The target was SWR1-complex protein 7 from the budding yeast family Saccharomycetaceae, a subunit of a chromatin-remodeling complex. Its site was helical, combining parts of the N-terminal half with a long C-terminal stretch rich in leucines.

Target sequence: MEYKYNVTLLLLQVVLHRQQELAHQDKTLSQISLLREPVVDTAVLERFSAHRVVRLYAPELCGLRLEELQAVVREVFARGLAGSAEDTPVTLITLANHYYRLRVQELELQELPKLKELMESAAGLRT

Starting binder sequence: SEFTEFNKEILLAIEQIFLKEPVPDSLIRQVADLVEEVANISKSPRVSEMFRKKAEKLRKKIQ

The 63-residue minibinder met this site with its first two helices and the loop between them. Each variant was made from, and compared with, the best design so far, called the template. All structures were modeled, so every effect on binding is a prediction rather than a measurement.

## Variant 1: I10S+L34D

Binder Ile10, in helix 1, rested against target Leu118, while Leu34, in helix 2, met target Lys116 and Met119. With I10S+L34D, predicted binding was far weaker, and the binder could not be placed reliably. Polar side chains probably suited this largely nonpolar surface poorly, although the two effects could not be separated.

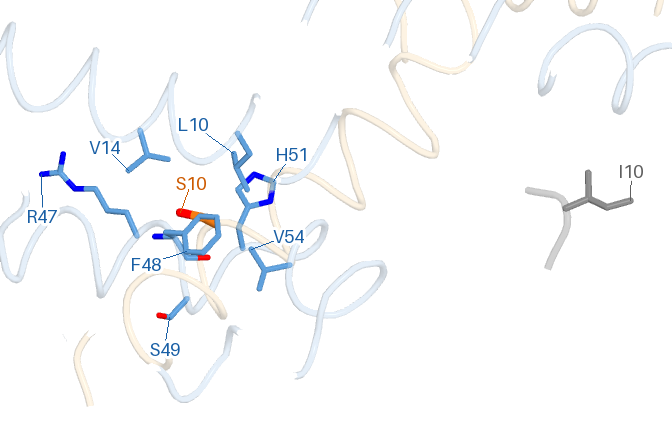
I10S is laid onto the template's pose, with the old side chain gray, the new one orange, and target residues including Leu10, Val14 and Phe48 blue. Throughout, dashed lines are the polar contacts of just the one model drawn; some don't hold up in repeat predictions, and the text doesn't count them.

## Variant 2: E21A+V38L

In the binder's loop, Glu21 hydrogen-bonded to target Asn6 and formed a salt bridge with target Arg103. Val38, in helix 2, touched target Met119. E21A+V38L scored far below the template and gave no dependable model of the complex. Alanine could make neither polar bond, a plausible cause, though the leucine may also have contributed.

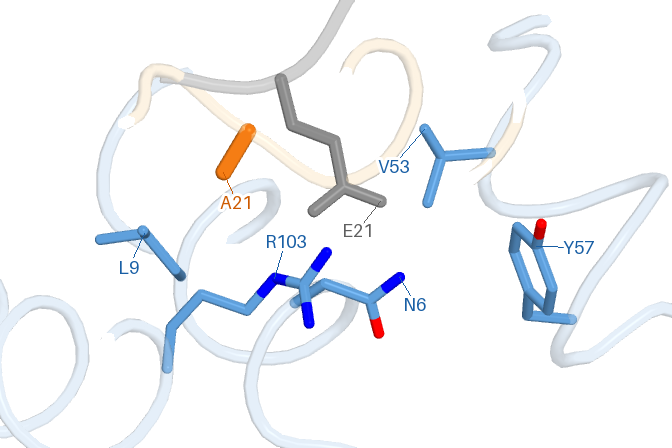
E21A is shown with target Asn6, Tyr57 and Arg103.

## Variant 3: E21Y

E21Y changed only the loop glutamate that bridged target Asn6 and Arg103. Predicted binding was much weaker, and the binder's position was uncertain. Tyrosine can form hydrogen bonds, but its bulky, neutral ring was probably a poor substitute for a carboxylate beside arginine.

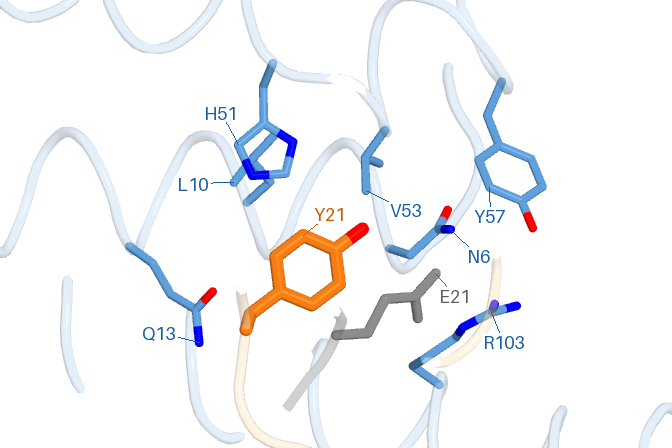
E21Y is overlaid on the template's pose with target Asn6, Tyr57 and Arg103.

## Variant 4: K20M

Binder Lys20, at the end of helix 1, lay against target Arg52, bringing two positive charges together. K20M made the position neutral. The variant scored below the template, with no trustworthy arrangement of the chains. Removing an apparent repulsion did not help, and the contacts did not explain why.

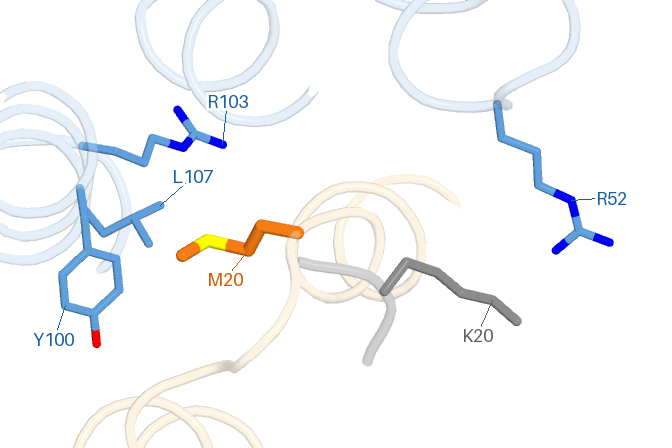
K20M is superimposed on the template's pose with target Arg52, Tyr100 and Arg103.

## Variant 5: P24T

P24T replaced a loop proline that sat against target Tyr100 and Val104. Predicted binding became far weaker, and the threonine's contacts could not be assigned. Proline restricts the backbone and offers a nonpolar ring, so the replacement may have cost both loop shape and packing.

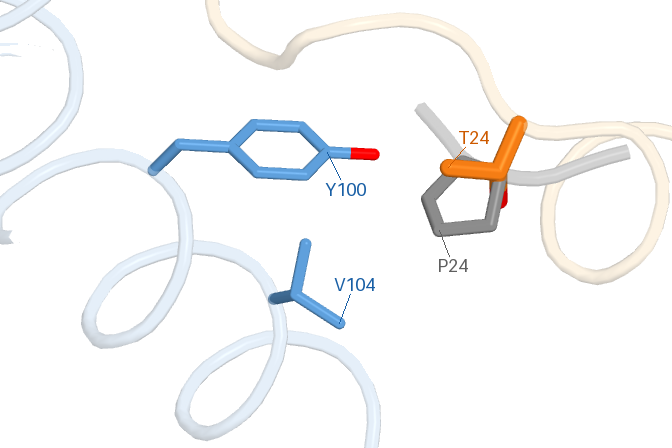
P24T is laid onto the template's pose beside target Tyr100 and Val104.

## Variant 6: E21L

E21L put leucine in place of the binder glutamate that paired with target Asn6 and Arg103. It scored far below the template and lacked a well-defined binding mode. Leucine is roughly glutamate's size, which suggested that this position depended on charge and hydrogen bonding more than on filling space.

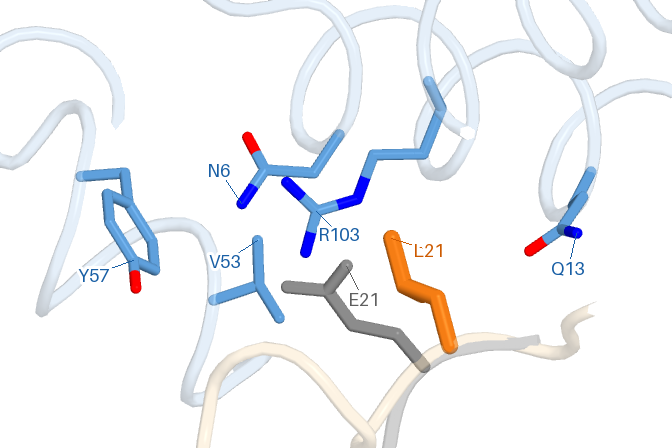
E21L appears with target Asn6, Val53 and Arg103.

## Variant 7: K20Y

K20Y exchanged the binder lysine next to target Arg52 for an aromatic residue. Predicted binding was weaker, and the docking was unresolved. Tyrosine can stack against arginine, but no such benefit was evident. Lysine apparently supplied something that both neutral replacements lacked and the contacts did not reveal.

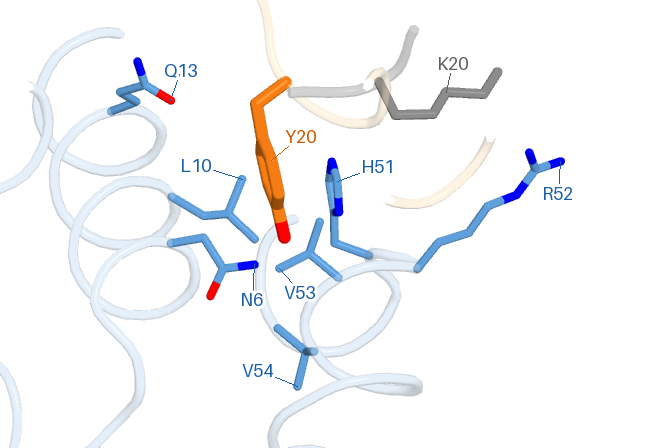
K20Y is overlaid on the template's pose with target His51, Arg52 and Val53.

## Variant 8: I17V

Binder Ile17, in helix 1, contacted target Leu107, and I17V shortened it by one carbon. This variant scored below the template, leaving no reliable contacts to inspect. Both residues are branched and hydrophobic, so isoleucine's extra reach may have mattered.

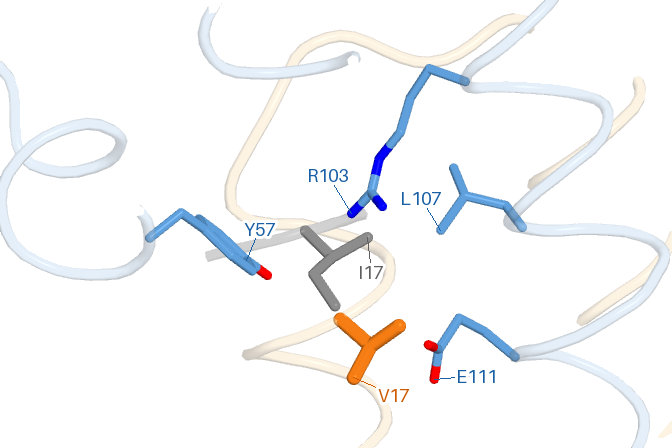
I17V is shown among target Tyr57, Arg103, Leu107 and Glu111.

## Variant 9: L19N

L19N altered a helix 1 leucine that had no consistent contact with the target. Predicted binding was far weaker, and the complex could not be modeled with confidence. No lost contact accounted for this. Asparagine is polar and favors helices less than leucine, so it may have disturbed the binder's own structure just before the loop.

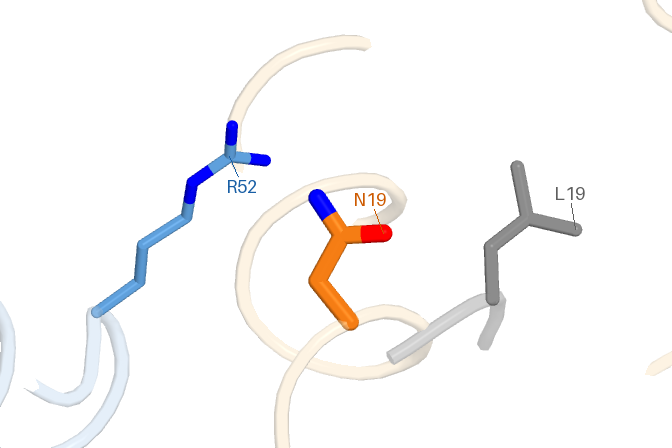
L19N is superimposed on the template's pose with target Arg52.

## Variant 10: V31A

Binder Val31, in helix 2, pressed against target Leu115, and V31A reduced its side chain to a methyl group. Predicted binding was stronger, and this variant became the template. Ala31 only grazed target Leu112, while binder Phe18 gained a contact with that same leucine. The smaller, helix-favoring residue may have let neighboring side chains settle more closely on the target.

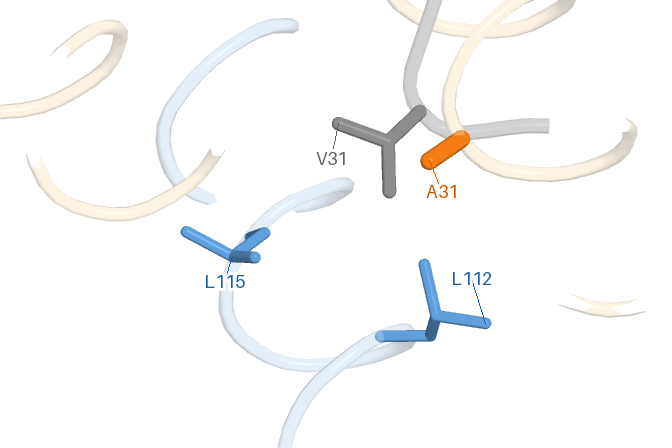
V31A appears beside target Leu112 and Leu115.

## Variant 11: A31G+L34Y

A31G+L34Y changed two helix 2 residues: Ala31, which brushed target Leu112, and Leu34, which met target Lys116 and Met119. The pair scored below the template and was not kept. Tyr34 retained both partners, but Gly31 had no lasting contact. Binder Ile41 reached target Leu125, while binder Val23 lost target Leu107. Glycine may have loosened the helix, or tyrosine may have shifted its seating.

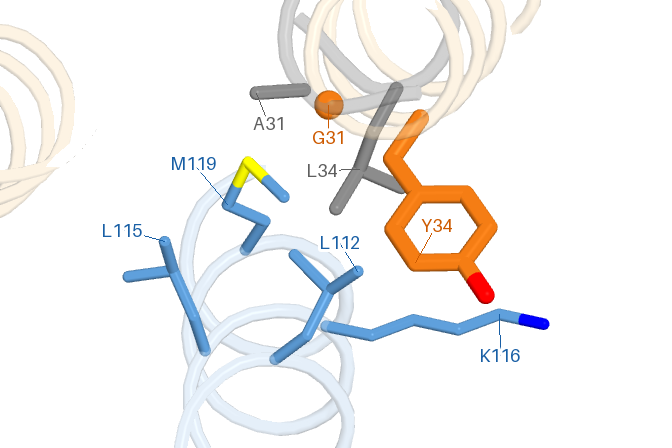
A31G+L34Y is shown with target Leu112, Leu115, Lys116 and Met119.

## Variant 12: Q16L+E21V

In the template, Gln16 of helix 1 hydrogen-bonded to target Arg52 and touched target Leu56, while Glu21 still engaged target Asn6 and Arg103. Q16L+E21V made predicted binding far weaker, with no credible placement of the binder. Losing Glu21 could have sufficed, judging by the earlier replacements there, so the effect of Leu16 remained unknown.

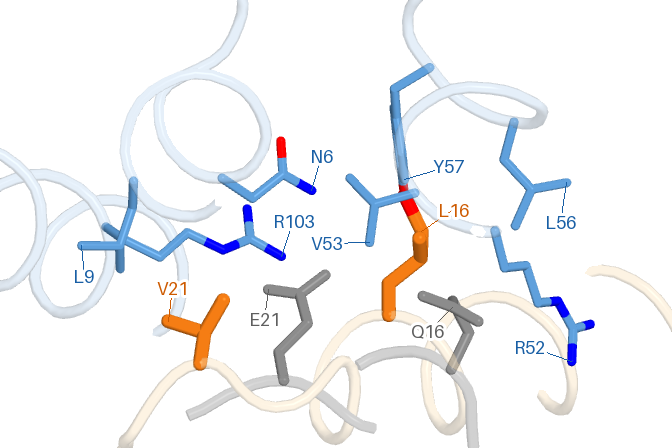
Q16L+E21V is shown with target Asn6, Arg52, Leu56 and Arg103.

## Variant 13: V23W

Val23, in the binder's loop, leaned on target Leu107. V23W, which introduced a much larger hydrophobic side chain, scored far below the template. The bound geometry was uncertain, but the indole ring was probably too big for the space between loop and target.

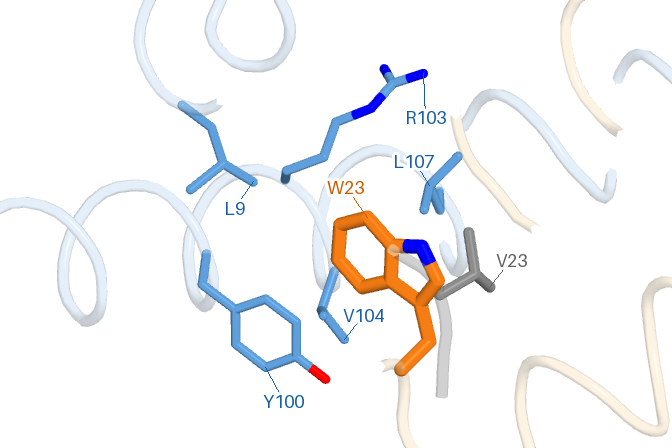
V23W appears among target Tyr100, Arg103, Val104 and Leu107.

## Variant 14: F6M+P22N

Binder Phe6, in helix 1, lay on target Leu118 and Ala122. Pro22, in the loop, made only glancing contact with target Leu9, Gln13 and Tyr100. Predicted binding was much weaker for F6M+P22N, and neither new side chain could be located reliably. The loop may have lost needed rigidity, though this pair alone could not show which replacement was responsible.

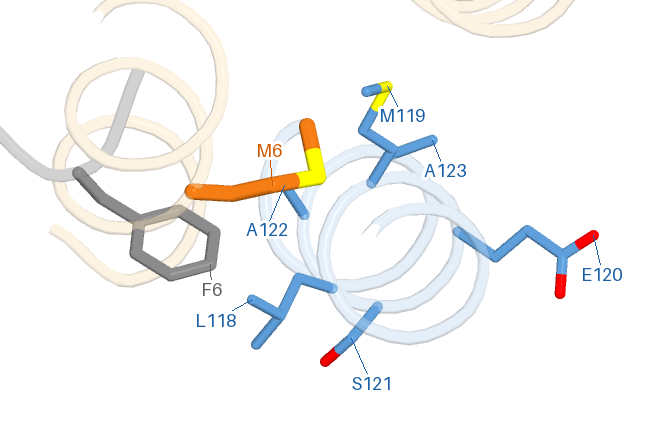
F6M is laid onto the template's pose with target Leu118, Ser121 and Ala122.

## Variant 15: F6M+Q16E

F6M+Q16E replaced the binder phenylalanine facing target Leu118 and Ala122, along with the glutamine contacting target Arg52 and Leu56. It scored far above the template, and both replacements were carried forward with V31A.

Glu16 formed a salt bridge with target Arg52 and stayed against Leu56, while Met6 touched target Ser121. Other helix 1 contacts shifted: Glu9 gained target Leu118, Ile10 gained target Leu115, and Ile17 moved from target Leu107 to Tyr57. Binder Leu27 also lost target Leu107. The new charge pair was a plausible source of the gain, but neither replacement was tested alone. Since Met6 was accommodated here, P22N became the likelier cause of the preceding loss.

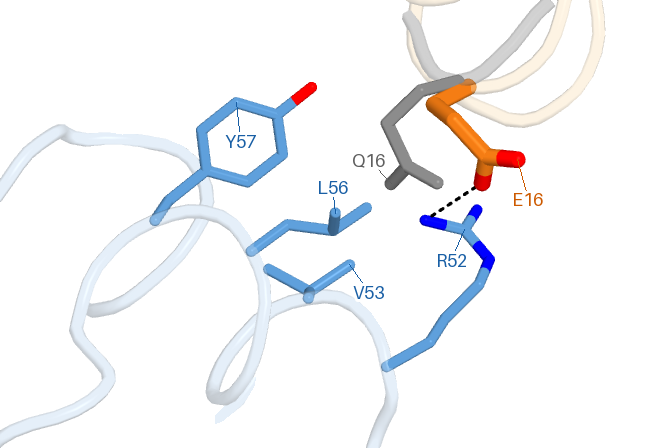
Q16E is shown with target Arg52, Val53, Leu56 and Tyr57.

## Variant 16: P22W

Binder Pro22 now rested on target Tyr100 and hydrogen-bonded to it through the backbone. P22W left predicted binding about the same, so the template kept its proline. Trp22 still touched that tyrosine but lacked the hydrogen bond. Its broad ring may have made up for what was lost, as a small asparagine perhaps could not.

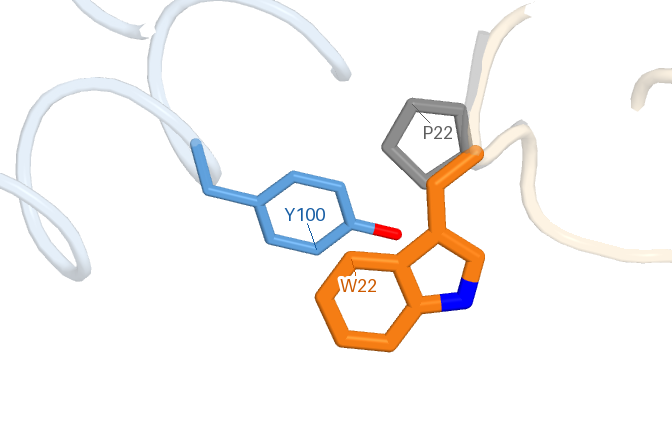
P22W appears beside target Tyr100.

## Variant 17: V38Y

V38Y enlarged the helix 2 valine that contacted target Met119. Predicted binding was stronger, and the replacement was kept. Tyr38 spanned target Met119 and Ala122. In helix 1, Glu2 and Met6 gained target Leu125, and Phe3 gained target Arg126. Meanwhile, binder Leu34 lost target Leu115, and binder Phe51 lost target Met119. The ring probably filled space beside the target's small alanine, helping to extend the interface toward the target's C-terminus.

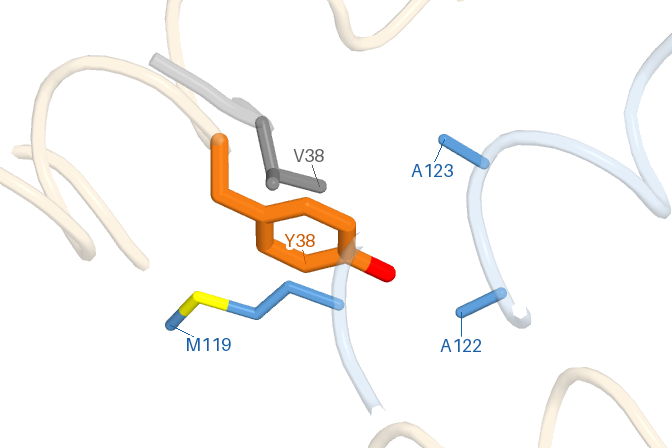
V38Y is shown with target Met119, Ala122 and Ala123.

## The resulting design

The best design was variant 17, carrying F6M+Q16E+V31A+V38Y. It scored far above the starting binder, and its interface was modeled with confidence.

Final binder sequence: SEFTEMNKEILLAIEEIFLKEPVPDSLIRQAADLVEEYANISKSPRVSEMFRKKAEKLRKKIQ

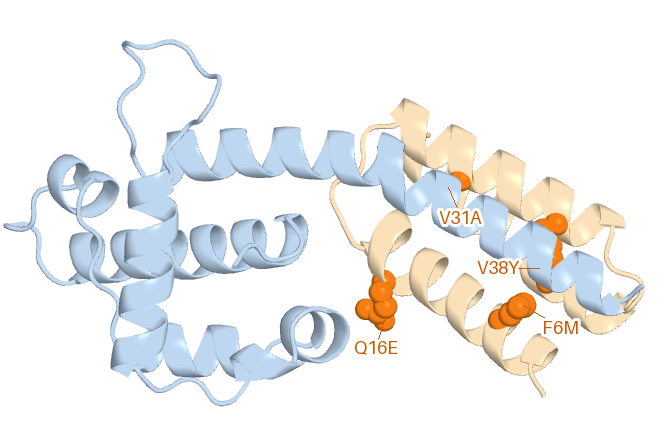
The whole final complex shows the target in pale blue and the binder in pale orange, with the side chains of F6M+Q16E+V31A+V38Y as orange spheres.

## What the target wanted from a binder

The predictions favored acidic side chains opposite two target arginines: binder Glu21 at Arg103, where it also reached target Asn6, and binder Glu16 at Arg52. The evidence was firmest for Glu21, since every variant lacking it scored far below its template.

Along the target's C-terminal stretch, they favored hydrophobic side chains matched to the available room. Binder Met6, Ile10, Phe18 and Leu34 lined the surface from target Leu107 to Leu125. Position 31 did best with a small alanine, and position 38 with a large tyrosine. In and near the loop, the preferred residues were Ile17, a compact Val23 and Pro24, while position 22 accepted proline or tryptophan.

The predictions argued against shortening binder Ile17, putting a bulky ring at 23, replacing Pro24 with threonine, or trading Lys20 for methionine or tyrosine. They also disfavored polar replacements at binder positions 10 and 34 together, and asparagine at 19, even though Leu19 made no steady contact with the target.